The target was the DUF7344 domain-containing protein from Halobacteria: MSPDDPVHDVGTLSLDACLELLSNRQRRVILEFFLDSETNHASVDELISEIINEEASRTGERPGHDAVASTMFHVHLPKFADANVLEYDTRHLEVRYRGDPLIEAAYAKIQEIE

The starting antibody Fv, numbered sequentially along each chain, was: VH: QVQLVQSGAEVKKPGSSVKVSCKASGGSINRGPFSWVRQAPGQGLEWMGWILLSLGSTNYAQKFQGRVIITADESSNTAYMELNSLKSEDTAVYYCAKGERRPPGRRQPLKNRVKIIWGQGTMVTVSS VL: DIVLTQTPLSLPVSLGDQASISCRSSQSDDWDEDPDNRHWYLQKPGQSPKLLIYKDSKRASGVPDRFSGSGSGTDFTLKISRVEAEDLGVYFCSQILFRGTRTFGAGTKLELK

Predicted complex (target, then binder):
């Protein structure tokens, strides 16, 4: 986060919803990808690739593409979309990051603790 | 610091092929897209395509579809761009580029610092 | 297919001048009504391009605050509040499109009068 980031907006995302999103490692990988990116757009394949790379680096084993993709489409993207943190285009398999001030602040604190 | 070092200049005849290499040091080619961009003398920049190494996925600009092949070798941390059926208008400097990513598992506060790393460029001259 | 039109193609300046470079996209991004996919690059003679501005208005690492970017609809602009000698070179606007494709404007040469 730069010092120029906007002031957090009260009521956009509840703390419980924020913690639910952050409770899963793969969802944290997705969030970090966009926070490090020069763009708010990504293909679903870019996100799957990042998850596979993170798991391989951490565990020494590569997860199967189809398993990561299934969880992405059935769990992660719907959860982010319901929270309005991501938009998801099913026709082109593209994702747009919208973000949320609370989840980004919470993620930064998690990185300091871990 | 991540650095991208490309292979040396080449002179080619029309109809032949060229394969330019781009070796990464201080980082890995399998993190995010690895892109190729060219620039004809005195002209602007032209995006050619990218590769996602961990999936083997590529995406090519329509202009180069059928003539360009982008590959990578994780063991040597090197990406390649091959351009076939060369013409004089393919004379250009060819660049590789990638975004810098934080190392995984690093305990540091997030910083919103974006940087794109470019190779030094490879001049390819196509002359009859 | 998106075309980026830069104006002017050549911008003669004196050091200390303000400078403004415009870029227009041939169509709006239907996906992103408030797009953050527009970039500015500087290429100095004999060097690779360097990212200056990303997501319309964010400065890349090491870019001084005399550079600012803004955009509205299909138009986006790079401004330099006080041109310094190290700012001379060719400026390219860029836009990232679906599936990570990219397009570039033709460039604007910032040069001394």
């Amino acid at each position: 986060m730069s010092p120029d980031d906007p002031v957090h907006d009260v009521g956009t995302l509840s703390l419980d919803a924020c913690l639910e999103l952050l409770s899963n490692r793969q969802r944290r990988v997705i969030l970090e990808f966009f926070l490090d990116s020069e763009t708010n757009h990504a293909s679903v394949d870019e996100l799957i690739s990042e998850i596979i790379n993170e798991e391989a680096s951490r565990t020494g084993e590569r997860p199967g593409h189809d398993a990561v993709a299934s969880t992405m489409f059935h769990v992660h993207l719907p959860k982010f979309a319901d929270a309005n943190v991501l938009e998801y285009d099913t026709r082109h398999l593209e994702v747009r990051y919208r973000g949320d001030p609370l989840i980004e602040a919470a993620y930064a604190k998690i990185q300091e603790i871990e | 610091q991540v650095q991208l070092v490309q292979s040396g200049a080449e002179v080619k005849k029309p109809g032949s092929s060229v394969k330019v290499s781009c070796k990464a040091s201080g980082g890995s080619i399998n993190r995010g897209p690895f892109s190729w961009v060219r620039q004809a003398p005195g002209q602007g920049l032209e995006w050619m395509g990218w590769i996602l190494l961990s999936l083997g996925s590529t995406n090519y600009a329509q202009k180069f579809q059928g003539r360009v092949i982008i590959t990578a070798d994780e063991s040597s941390n090197t990406a390649y761009m091959e351009l076939n059926s060369l013409k004089s208008e393919d004379t250009a400097v060819y660049y590789c580029a990638k975004g810098e990513r934080r190392p995984p598992g690093r305990r540091q506060p997030l910083k919103n610092r974006v940087k794109i790393i470019w190779g030094q460029g490879t001049m390819v001259t196509v002359s009859s | 297919d998106i075309v980026l039109t830069q104006t002017p193609l050549s911008l003669p300046v004196s050091l200390g001048d303000q400078a403004s470079i415009s870029c227009r996209s041939s169509q709006s991004d239907d996906w992103d009504e408030d797009p953050d996919n527009r970039h500015w690059y500087l290429q100095k003679p004999g060097q690779s391009p360097k990212l200056l501005i990303y997501k319309d208005s964010k400065r890349a690492s090491g870019v001084p605050d005399r550079f600012s970017g803004s955009g509205s609809g299909t138009d986006f602009t790079l401004k330099i509040s006080r041109v310094e000698a190290e700012d001379l070179g060719v400026y390219f606007c860029s836009q990232i499109l679906f599936r990570g494709t990219r397009t570039f404007g033709a460039g604007t040469k910032l040069e001394l009068k």

Every structure and outcome here came from computational prediction of the interface, not from measurement.

Round 1 combined heavy Asn30→Val, heavy Ser54→Thr and light Lys55→Arg, and scored below the starting baseline. Heavy Asn30 and Ser54 had hydrogen-bonded to target Asn53 and Ser49, while light Lys55 had gripped the target's Ser37–Asn40 loop. The variant docked differently: heavy Thr54 bonded to target Glu32 and Asp36, heavy Val30 only grazed the surface, and light Arg55 found no lasting partner.

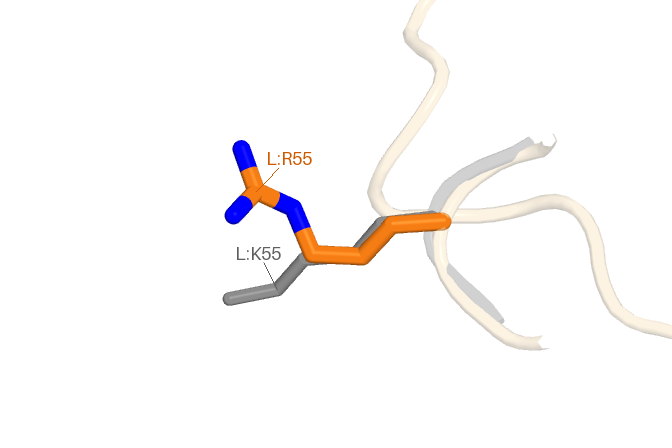
Light Lys55→Arg is shown with the old binder laid onto the new pose and no target residue near enough to draw; close-ups use gray for old side chains, orange for new and blue for the target. Here and below, any dashes link polar atoms that lie close in one sampled model; only those that persist from model to model count as bonds in the text.

Round 2, heavy Ser54→Arg with heavy Leu55→Tyr, was predicted to weaken binding greatly. In CDR-H2, the serine had bonded to target Ser49, and the leucine had rested against target Asp45 and Ser49. The variant could not be placed reliably, perhaps because two larger neighbours crowded this helical surface.

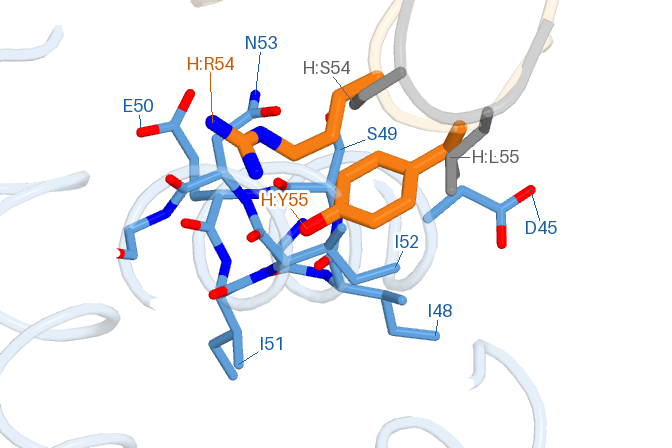
Heavy Ser54→Arg and Leu55→Tyr are laid onto the earlier pose near target Asp45, Ser49 and Ile52.

In round 3, heavy Arg107→Tyr and light Asn37→Tyr gave what was expected to be a weaker binder. The arginine had bonded to the backbone of the target's terminal Ile113 and Glu114, and the asparagine to target Thr39 and His41. In a different pose, heavy Tyr107 merely brushed target Val7 and Arg98, while light Tyr37 leaned on target Thr39 and bonded to the Asn40 backbone.

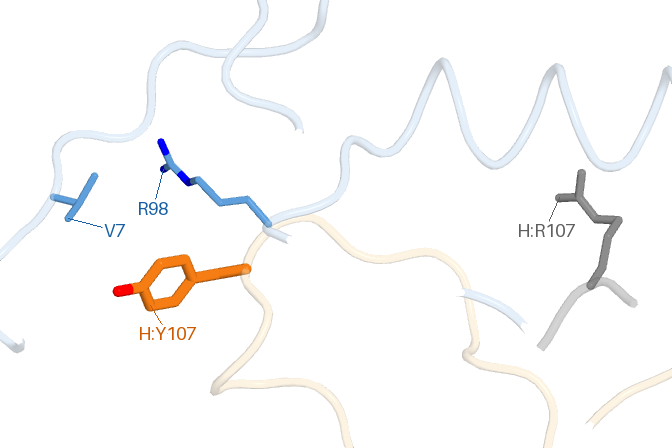
Heavy Arg107→Tyr appears with target Val7 and Arg98, the old binder laid onto the new pose.

Round 4 paired heavy Arg106→His with light Tyr54→Glu and scored far below the baseline. No dependable pose emerged. The arginine had hardly reached target Gln111, but the framework tyrosine had lain against target Glu38, so a glutamate there may have introduced charge repulsion.

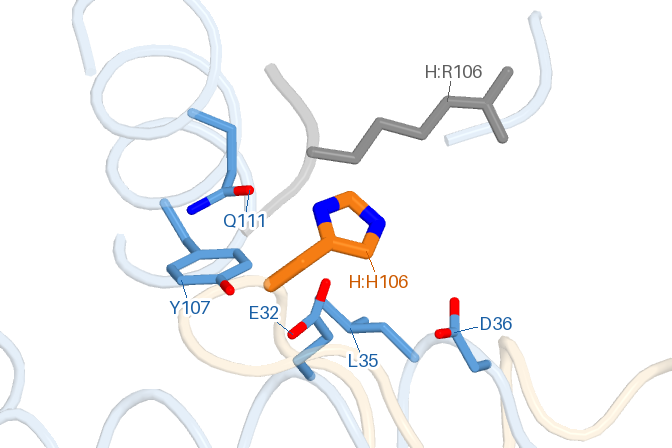
Heavy Arg106→His is laid onto the earlier pose near target Tyr107 and Gln111.

Round 5 brought heavy Asn112→Tyr, light Arg99→Ser and light Arg102→Asp, and much weaker binding was predicted. The asparagine had lacked a steady contact, whereas light Arg99 had contacted target Glu94 and light Arg102 had formed a salt bridge with target Glu38. The new pose was uncertain, but an acid facing Glu38 was again a plausible liability.

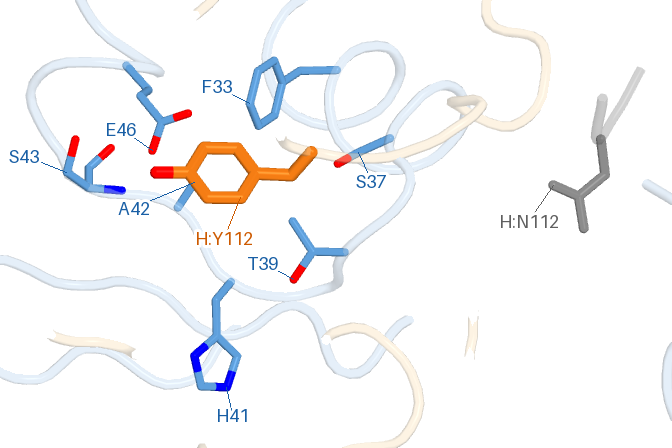
Heavy Asn112→Tyr is laid onto the earlier pose near target Phe33, Thr39 and His41.

Heavy Ser54→Thr, light Tyr54→Ile and light Arg99→Ile made up round 6, which scored far below the baseline. The original residues had met target Ser49, Glu38 and Glu94, respectively. All three replacements branch close to the backbone, which can restrict local shape, but without a reliable pose the cause remained open.

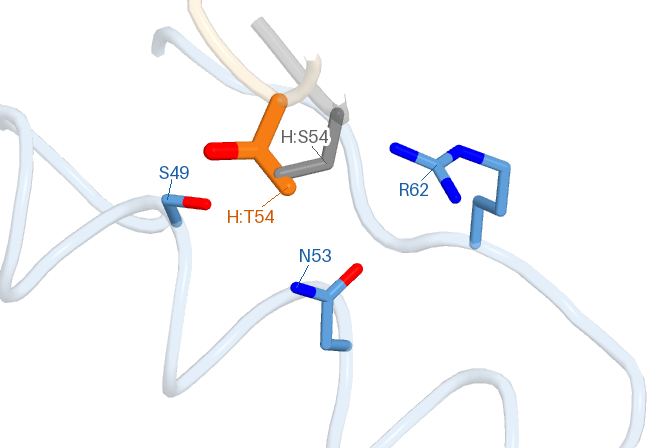
Heavy Ser54→Thr is laid onto the earlier pose near target Ser49, Asn53 and Arg62.

Round 7, heavy Pro104→Leu with light Gly100→Ser, was predicted to strengthen binding. The CDR-H3 proline had touched only target Ser57, whereas leucine stretched along that helix over Asn53, Glu54 and Ser57. In CDR-L3, serine added a hydrogen bond to target Glu46 where glycine had made no steady contact. Either gain could have mattered, and both swaps entered the baseline.

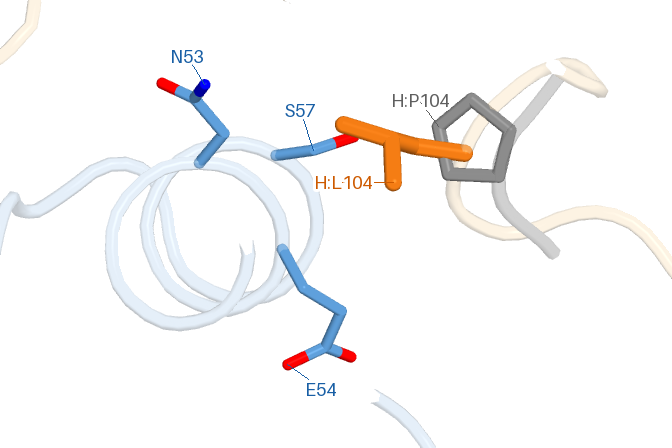
Heavy Pro104→Leu appears with target Asn53, Glu54 and Ser57.

Round 8 tested heavy Asn30→Ser and light Phe98→Arg, and scored below the new baseline. Arginine turned the ring's contact with target Glu94 into a salt bridge. However, the pose shifted, and target Asn53 lost both its hydrogen bond to heavy position 30 and its packing with heavy Leu104. The new charge pair apparently did not compensate.

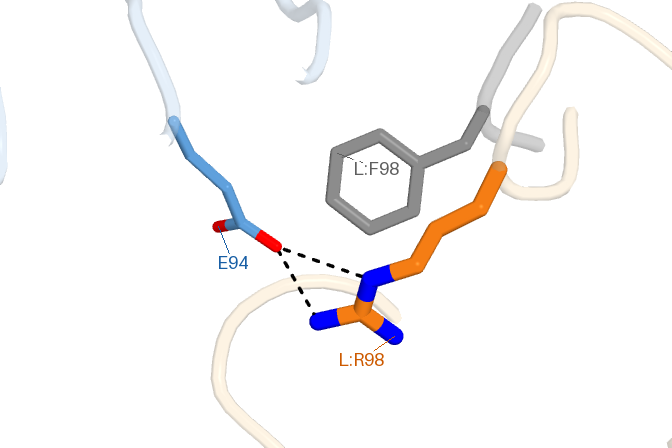
Light Phe98→Arg appears with target Glu94, the old binder laid onto the new pose.

With heavy Gly32→Asn and heavy Val114→His, the round 9 design was expected to be a much weaker binder. Heavy position 32 lost its faint contact with target Glu50. Valine had covered target Ser37 and Glu38; histidine instead bonded to the backbone of Asp36 and Ser37. Light Trp31 also let go of target Glu87, but other contacts formed, leaving the size of the drop unexplained.

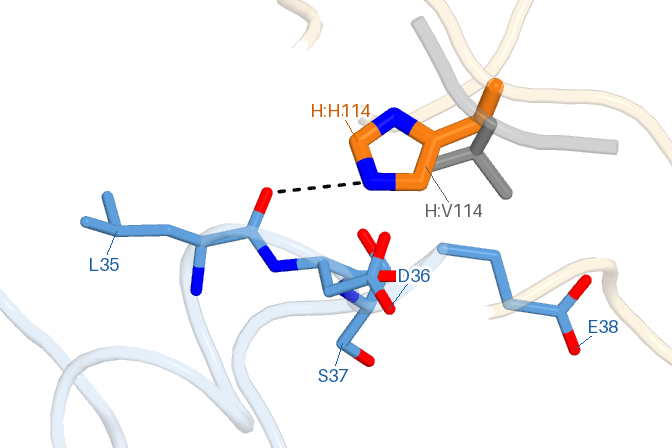
Heavy Val114→His appears with target Leu35 through Glu38.

Round 10 joined heavy Leu110→Ser to light Arg99→Asn and was predicted to weaken binding. Light position 99 kept its backbone hydrogen bond to target Glu94. Heavy Leu110 had nestled against target Leu35 and Ala108, contacts the small polar serine did not maintain. Lost hydrophobic packing was therefore the likelier cause.

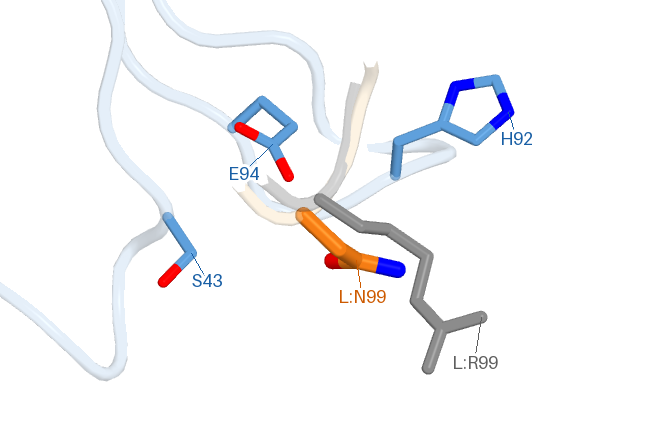
Light Arg99→Asn appears with target Ser43, His92 and Glu94.

In round 11, heavy Arg102→Lys, light Asp36→Asn and light Arg102→Leu together scored far below the baseline. Heavy Arg102 had formed salt bridges with target Glu32 and Asp36, and lysine held neither, possibly because it lacks arginine's broad hydrogen-bonding tip. Light Leu102 gave up the salt bridge to target Glu38, which heavy Arg101 took over, and light Asn36 scarcely reached target Asn40.

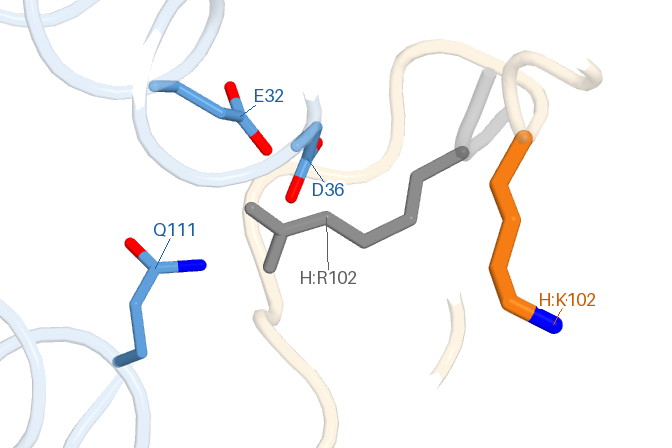
Heavy Arg102→Lys appears with target Glu32, Asp36 and Gln111.

Round 12, heavy Pro33→Val with heavy Val114→Thr, was predicted to weaken binding sharply. The antibody settled differently, moving heavy position 33 from target Glu46 to Glu38, while threonine lost valine's hold on target Ser37 and Glu38. Proline's rigidity may have helped shape CDR-H1, though neither swap was tested alone.

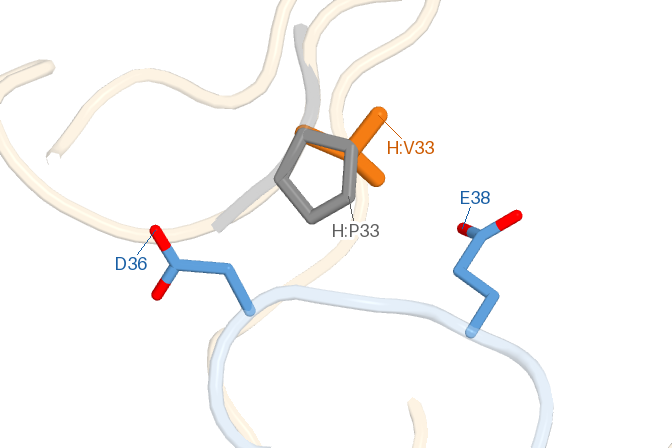
Heavy Pro33→Val appears with target Asp36 and Glu38, the old binder laid onto the new pose.

Round 13 combined heavy Gly99→Asn, heavy Arg106→Ser and light Asp36→Lys, and scored above the baseline. Unlike glycine, heavy Asn99 bonded to target Glu38 and the Asp36 backbone. Light Lys36 still rested on target Asn40 and added a bond between their backbones; its charge may also have suited this acidic target. Heavy position 106 had no steady partner before or after, and heavy Arg102 traded its salt bridge with target Asp36 for a backbone hydrogen bond. All three swaps were kept.

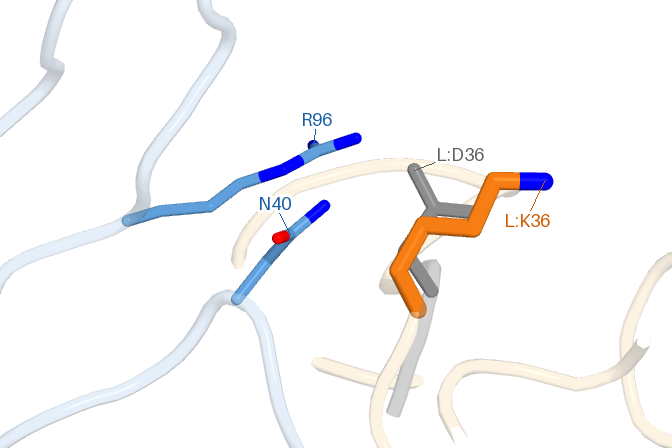
Light Asp36→Lys appears with target Asn40 and Arg96.

Heavy Ser54→Val and light Arg99→Ser, in round 14, gave what was expected to be a stronger binder. Valine exchanged a hydrogen bond to target Ser49 for hydrophobic contact with Ile52. Light Ser99 retained the backbone bond to target Glu94 and added another through its hydroxyl. Both swaps joined the baseline. The same serine had appeared in round 5, suggesting that its companions caused that decline.

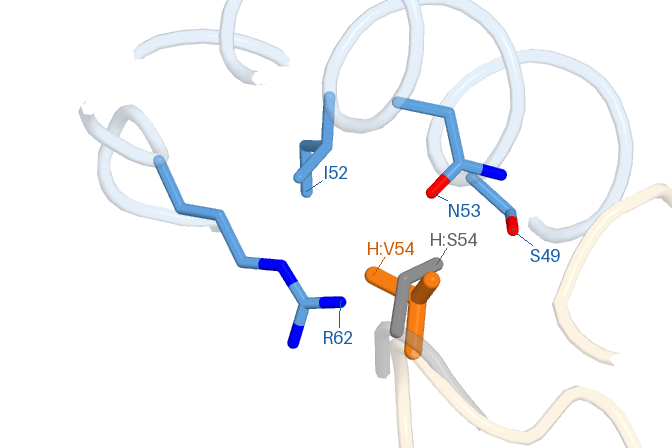
Heavy Ser54→Val appears with target Ser49, Ile52, Asn53 and Arg62.

Round 15 tested light Phe98→Tyr and light Arg102→Lys, and scored about level with the baseline, which was retained. Tyrosine only skimmed target Glu94, and lysine lost the salt bridge to target Glu38. That bridge thus seemed dispensable here, making its loss alone a doubtful explanation for rounds 5 and 11.

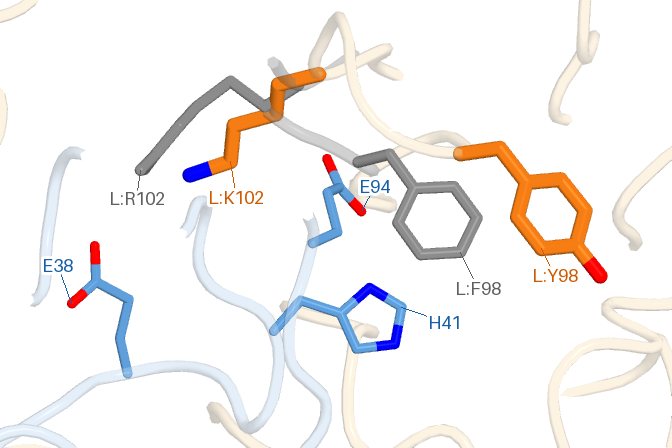
Light Phe98→Tyr and Arg102→Lys appear with target Glu38, His41 and Glu94.

Round 16 brought heavy Leu55→His, heavy Arg101→Lys and light Ile96→Val, and was predicted to weaken binding. Leucine had spanned target Asp45, Ser49 and His65, but histidine covered only Ser49. Lysine gained a salt bridge to target Asp36 while losing arginine's bond to that residue's backbone and its packing against Phe33. Light Val96 still met target Thr39, so the heavy swaps seemed the likelier cause.

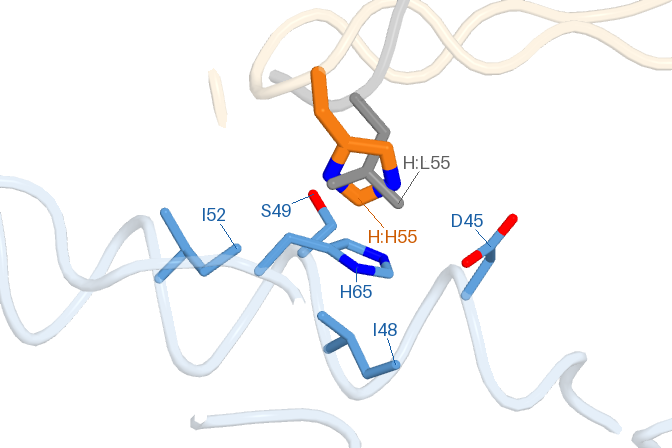
Heavy Leu55→His appears with target Asp45, Ser49 and His65.

The best design was that of round 14, which carried the swaps from rounds 7, 13 and 14 and scored far above the start: VH: QVQLVQSGAEVKKPGSSVKVSCKASGGSINRGPFSWVRQAPGQGLEWMGWILLVLGSTNYAQKFQGRVIITADESSNTAYMELNSLKSEDTAVYYCAKNERRPLGSRQPLKNRVKIIWGQGTMVTVSS VL: DIVLTQTPLSLPVSLGDQASISCRSSQSDDWDEDPKNRHWYLQKPGQSPKLLIYKDSKRASGVPDRFSGSGSGTDFTLKISRVEAEDLGVYFCSQILFSSTRTFGAGTKLELK

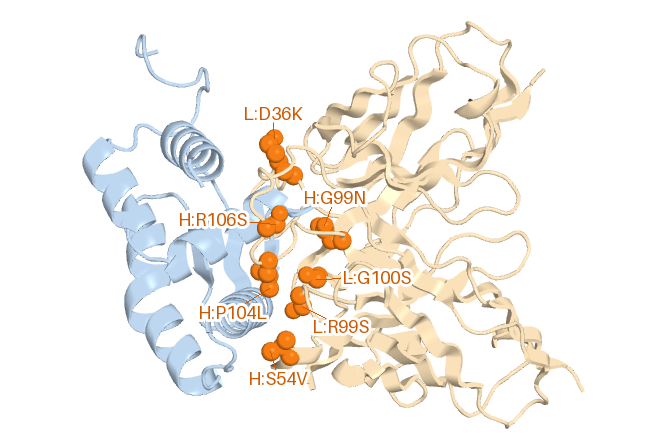
The final complex shows the target in pale blue and the binder in pale orange, with side chains changed from the start as orange spheres.

Overall, the predictions favored aliphatic side chains against the target's helices: heavy Val54, Leu55 and Leu104 along Asp45–Ser57, and heavy Leu110 beside Leu35. The target's acidic Glu32–Glu38 stretch suited hydrogen-bond donors, namely heavy Asn99, Arg101 and Arg102. Heavy Val114 and light Lys36, Tyr54 and Lys55 enclosed the target's Ser37–Asn40 loop, while small hydroxyl side chains at light 99 and 100 reached target Glu94 and Glu46. Light Trp31, never swapped, covered the target's strands.

The predictions disfavored designs that placed acids near target Glu38, enlarged heavy 54 and 55 together, substituted lysine at heavy 101 or 102, or replaced heavy Asn30, Leu110 or Val114. Because swaps always came in groups, each of these preferences remained an inference.